Student: The target is a bacterial PIN domain-containing protein: MLKVVLDTNVLISAILFGGKPRQILEKAIRGEIRLCLSEPILEELGGVLRRSKFDYSPEMIQFILTELTGIADFVNPSETIDIVLEDPDDNRILECAVGAEANYIITGDFHLRKLSRYRNIEVLNVVEFLTRYS

The starting design is a 66-residue minibinder: QMTLLELLIKVQRPVAKYILEKLGVENIEEKVDEMVEKIDEFFDEYGDEFDDPDEFVDEFIEELLN

What does the site look like?

Tutor: Every structure here, and every effect on binding, is a computer prediction rather than a measurement. The binder's first helix lies along a largely hydrophobic surface that includes target Ile15, Leu16, Phe54, Tyr56 and Ile64, with Arg22 offering hydrogen bonds. Its second and third helices gather around target Phe17.

Student: What do I39A and F43W do in the second helix?

Tutor: The variant ranks about the same, so the start remains the running best. Binder Ala39 loses isoleucine's contact with target Phe17, while Trp43 keeps its own, exchanging target Ser13 and Pro21 for Gly18. New contacts from binder Asp48 may offset the losses.

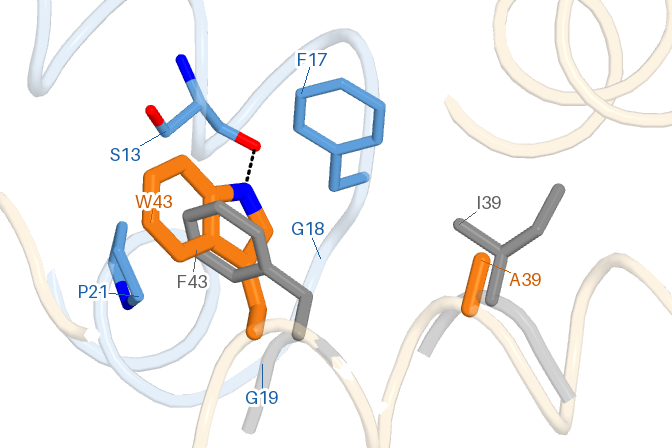
I39A and F43W near target Ser13, Phe17 and Gly18, with old side chains gray, new ones orange and target residues blue. Throughout, dashed lines are the polar contacts of just the one model drawn; the description keeps to bonds found in a majority of the models.

Student: What about Q12F with F43I?

Tutor: It ranks far worse. Binder Gln12, in the first helix, normally hydrogen-bonds to target Arg22 and the Phe17 backbone, which a phenylalanine side chain cannot do. That may matter, but the variant cannot be placed reliably, so its contacts are unknown.

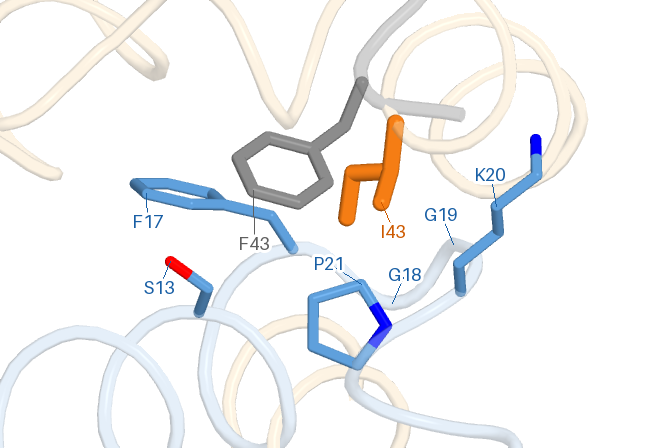
F43I laid onto the earlier design's pose, near target Ser13, Phe17 and Pro21.

Student: And Q12T with F50Q?

Tutor: This ranks better and becomes the running best. Binder Thr12 keeps the hydrogen bond to target Arg22 and bonds to the Leu16 backbone. In the binder's loop, where Phe50 has no steady partner, Gln50 bonds to target Ser13 and the Asn9 backbone. Either polar side chain could supply the gain.

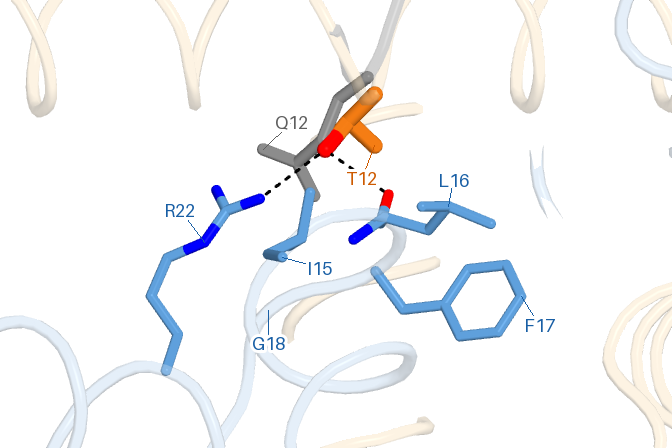
Q12T beside target Leu16, Phe17 and Arg22.

Student: How do V11E and F43V fare?

Tutor: They are predicted to weaken binding greatly. Binder Glu11 keeps target Tyr56 and reaches Met60, but loses valine's contacts with Ile15, Leu16 and Ile64. A charge in that oily patch is probably costly, although binder Val43, still against target Phe17, may contribute.

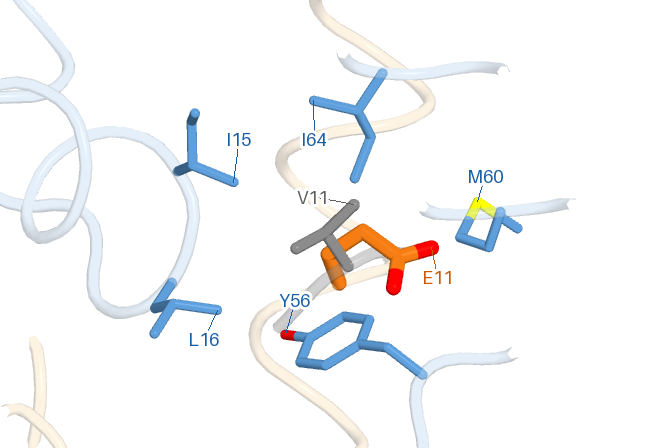
V11E among target Ile15, Leu16, Tyr56, Met60 and Ile64.

Student: Suppose the changes are V11M and Y18F?

Tutor: The ranking hardly moves, and neither is kept. Binder Met11 fits much the same hydrophobic patch as valine, adding target Met60. Binder Phe18 rests against target Lys53 and Phe54 as tyrosine does, suggesting the hydroxyl is dispensable.

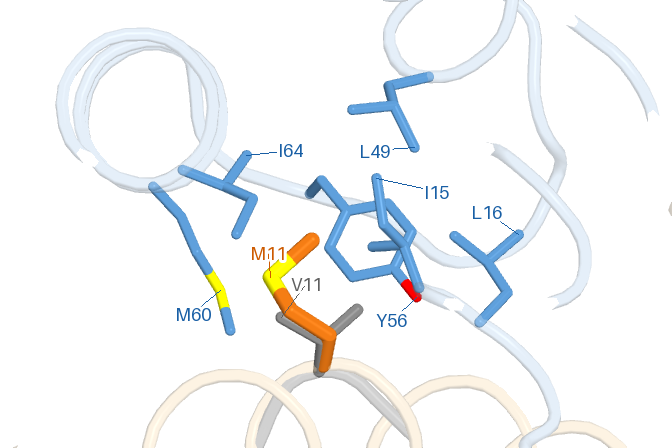
V11M near target Ile15, Tyr56, Met60 and Ile64.

Student: What happens with L8R and P14S in the first helix?

Tutor: The variant ranks far worse, with no dependable placement. In the running best, binder Leu8 touches target Ile15, Arg22 and Leu25, and Pro14 touches target Phe54 and Tyr56. Arginine may sit poorly among hydrophobic groups and another positive charge, but the changes cannot be separated.

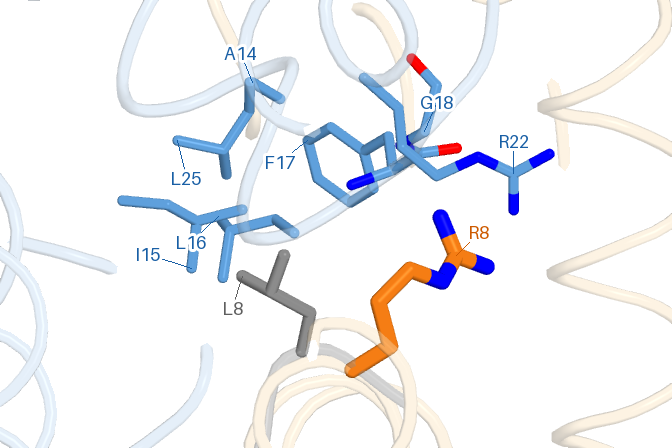
L8R near target Ile15, Arg22 and Leu25.

Student: And T12E with V15F?

Tutor: Predicted binding is much weaker, and no clear arrangement emerges. Glutamate might seem suited to target Arg22, but its side chain cannot replace threonine's hydrogen-bond donation to the Leu16 backbone. Binder Phe15 could also crowd target Phe17 and Phe54, where valine fits.

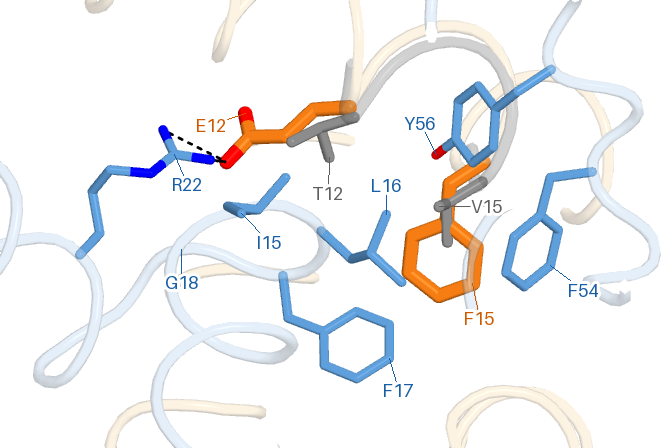
T12E and V15F beside target Leu16, Phe17, Arg22 and Phe54.

Student: What comes of P14Q and D40A?

Tutor: They are predicted to strengthen binding, and both carry forward. Binder Gln14 stays against target Tyr56 and adds hydrogen bonds to the Phe54 and Asp55 backbone, which proline cannot offer. That plausibly outweighs losing binder Asp40's bond to target Gly19, though neither change appears alone.

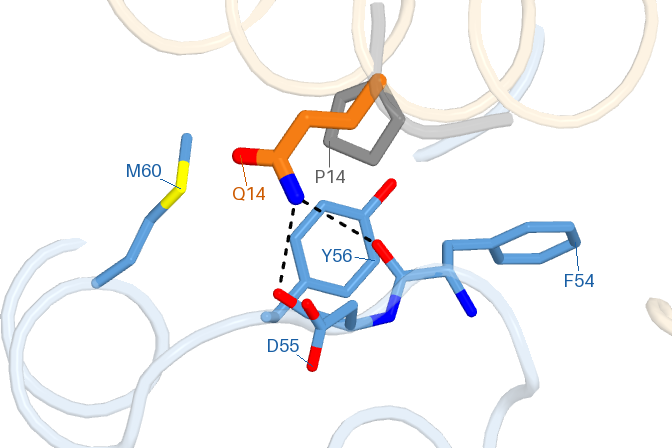
P14Q beside target Phe54, Asp55 and Tyr56.

Student: How about L4I with Q50V?

Tutor: It ranks level with the running best, which stays. Binder Ile4 covers target Ile29, Glu67 and Ile71 just as leucine does. Binder Val50 gives up glutamine's side-chain bonds, perhaps compensating through a backbone bond to target Ser13 and contact with Phe17.

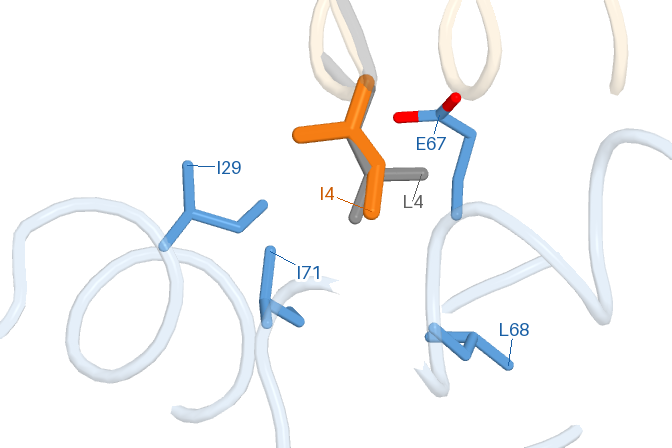
L4I near target Ile29, Glu67 and Ile71.

Student: What do T12Y and D44W do?

Tutor: They rank far worse, and the binder shifts. Binder Tyr12 bonds to the target's Phe17 backbone but loses Leu16 and Arg22. In the second helix, Trp44 keeps target Gly19 but loses Lys20. Either bulky ring could disrupt these close polar contacts.

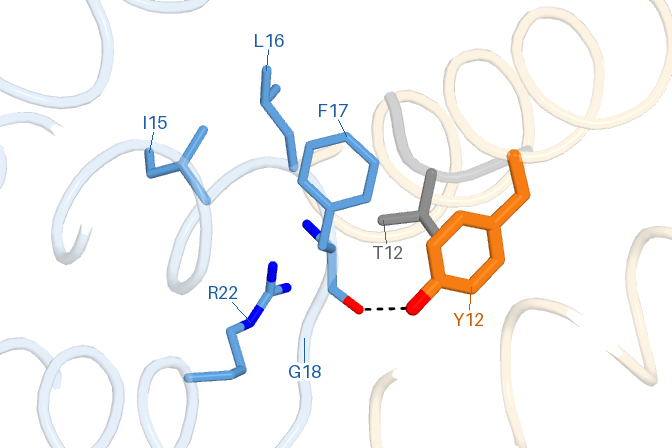
T12Y near target Leu16, Phe17 and Arg22.

Student: And L7Q with V15I?

Tutor: Predicted binding is essentially unchanged, so neither stays. Binder Gln7 retains leucine's contacts with target Phe63 and Ile64, trading Glu67 for Met60. The binder's slightly larger Ile15 adds target Leu16 to Phe17 and Phe54, without evident benefit.

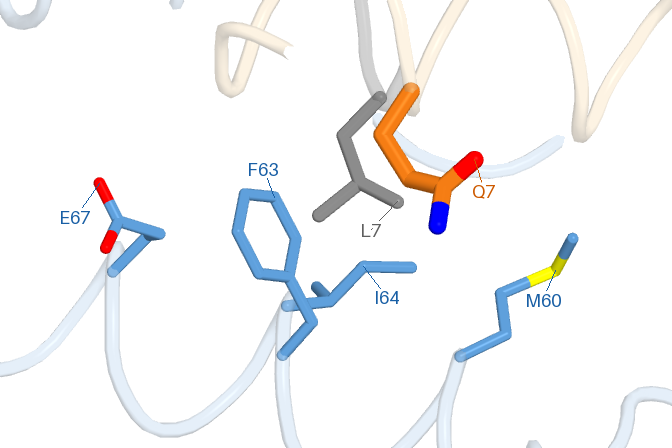
L7Q beside target Met60, Phe63, Ile64 and Glu67.

Student: Where does V11L with T12S land?

Tutor: About even, leaving the running best in place. Binder Leu11 exchanges target Ile15 and Leu16 for Met60. Binder Ser12 packs less than threonine but preserves the bonds to target Leu16 and Arg22, suggesting that the hydroxyl matters more than the methyl group.

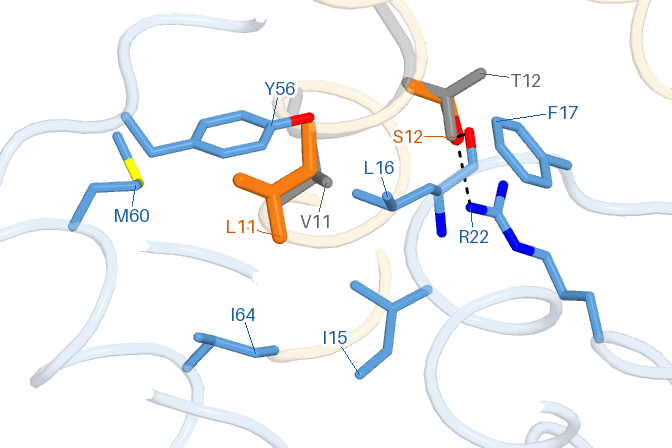
V11L and T12S near target Leu16, Arg22, Tyr56 and Met60.

Student: What if T12S comes with L8A?

Tutor: Again the rank is similar, and nothing is kept. Serine preserves the same bonds. Binder Ala8 loses target Leu25 but retains Ile15 and its own backbone bond to Arg22. Binder Leu4 now reaches target Leu25, possibly filling in.

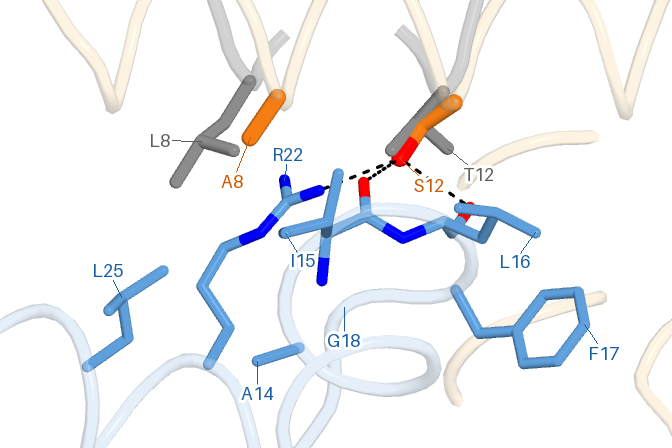
L8A and T12S near target Ile15, Leu16, Arg22 and Leu25.

Student: How do V11A and E49L fare?

Tutor: They rank better, giving a new running best. Binder Ala11 keeps only target Tyr56, losing Ile15, Leu16 and Ile64. In the loop, however, Leu49 replaces an unengaged glutamate, nestles against target Asn9, Ile12 and Phe17, and bonds through its backbone to Asn9 and Ser13. This added foothold may explain the gain, though its effect is not isolated.

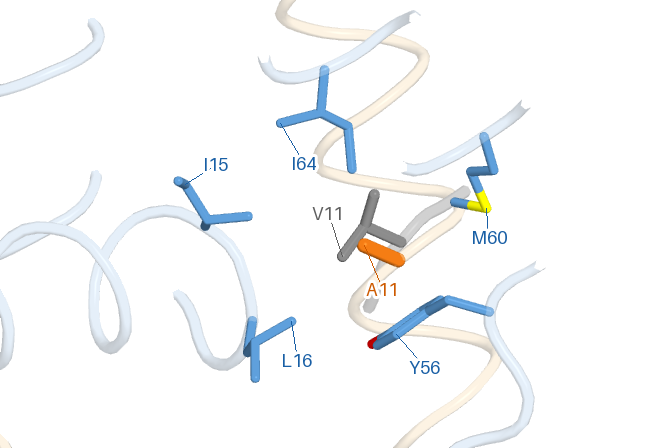
V11A among target Ile15, Leu16, Tyr56 and Ile64.

Student: What about L8M and A11L?

Tutor: They make little difference to the ranking and are not adopted. Binder Met8 keeps leucine's partners. Binder Leu11 adds target Leu16, Met60 and Ile64 but loses the backbone bond to Tyr56, so extra packing need not bring a net gain.

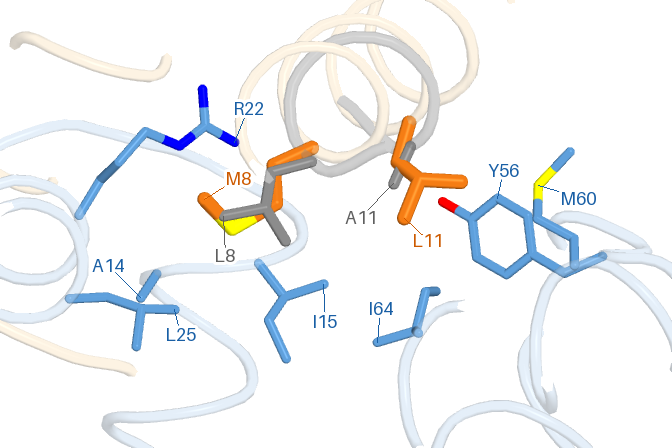
L8M and A11L near target Ile15, Arg22, Tyr56 and Ile64.

Student: And I9V with F56M?

Tutor: That pair is predicted to weaken binding. Binder position 9 only grazes target Arg22 either way. In the third helix, Met56 largely loses the contact that binder Phe56 makes with target Phe17, so lost aromatic packing is a plausible cause.

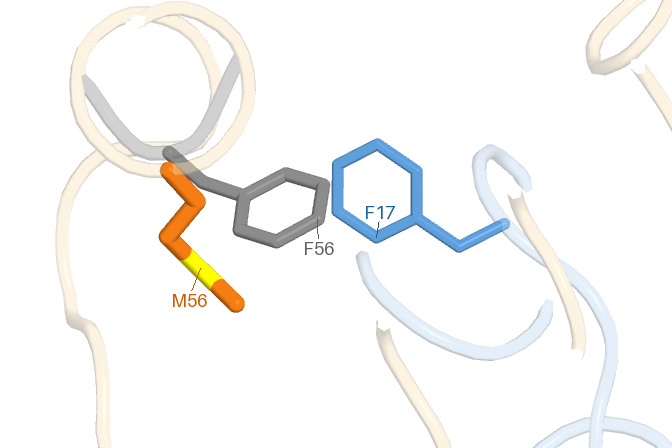
F56M beside target Phe17.

Student: What happens with A40N and G47N?

Tutor: The variant ranks far worse, and the contacts do not readily explain why. Binder position 40 stays marginal, loop residue Asn47 gains target Val127, and one salt bridge replaces another elsewhere. Perhaps the loop needs a backbone shape that glycine adopts more easily.

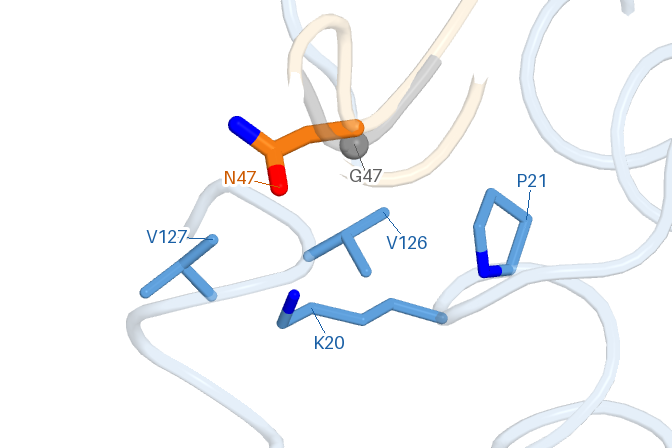
G47N near target Pro21, Val126 and Val127.

Student: How about D48R with D54F?

Tutor: It ranks worse. Binder Arg48 removes a like-charge pairing with target Asp7, but also loses aspartate's contacts with Val10 and Gly108. In the third helix, binder Phe54 touches target Val48, Ser52 and Phe54 while giving up a bond to the Lys53 backbone. The lost hydrogen bonds may outweigh the new packing.

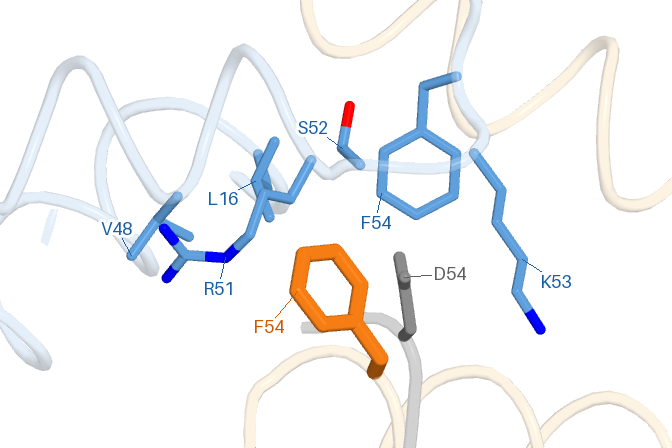
D54F near target Val48, Ser52, Lys53 and Phe54.

Student: And V15I with F43E?

Tutor: Predicted binding holds steady, and neither is kept. Binder Ile15 again adds target Leu16. Binder Glu43 retains phenylalanine's contacts with target Ser13, Phe17 and Pro21 and hydrogen-bonds to Ser13, so a ring seems unnecessary there.

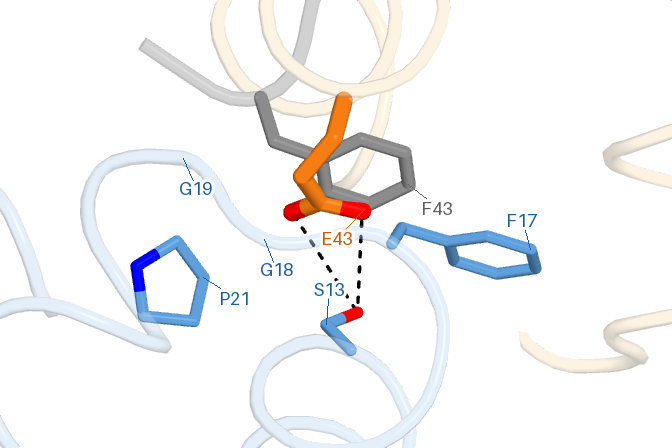
F43E beside target Ser13, Phe17 and Pro21.

Student: Which design is best overall?

Tutor: The one carrying V11A, Q12T, P14Q, D40A, E49L and F50Q. It ranks far better than the start, and its predicted interface is confident: QMTLLELLIKATRQVAKYILEKLGVENIEEKVDEMVEKIAEFFDEYGDLQDDPDEFVDEFIEELLN

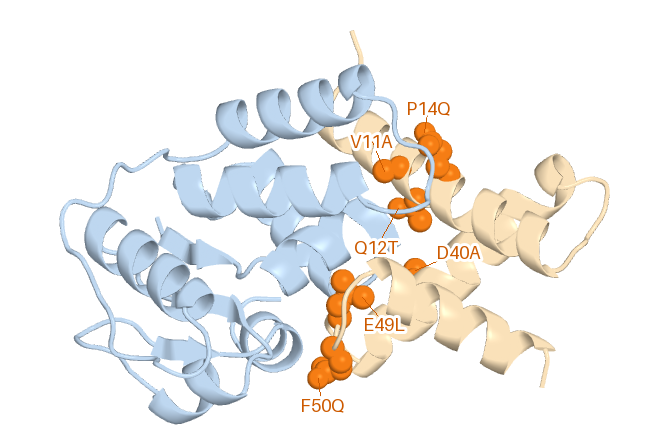
The final complex, with the target pale blue, the binder pale orange and side chains that differ from the start as orange spheres.

Student: What does this target want from a binder?

Tutor: The predictions favor hydrophobic packing combined with hydrogen bonds to the target's backbone, though paired changes make individual preferences inferences. Binder Leu4, Leu7 and Leu8 cover the target's hydrophobic helices, while binder Val15, Leu49, Pro53, Phe56 and Val57 surround target Phe17. A small hydroxyl side chain at binder position 12 suits target Leu16 and Arg22, and glutamine at 14 suits the backbone of target Phe54 and Asp55. Binder position 11 accepts nonpolar residues from alanine to methionine, and 43 accepts aromatics or glutamate.

The predictions argue against charge at binder positions 8 and 11, aromatics or glutamate at 12, and replacing binder Gly47, Phe56 or the Asp48 and Asp54 pair. Valine or isoleucine at 43, phenylalanine at 15, asparagine at 40 and tryptophan at 44 also deserve caution, since each appears only in a variant that ranks far worse.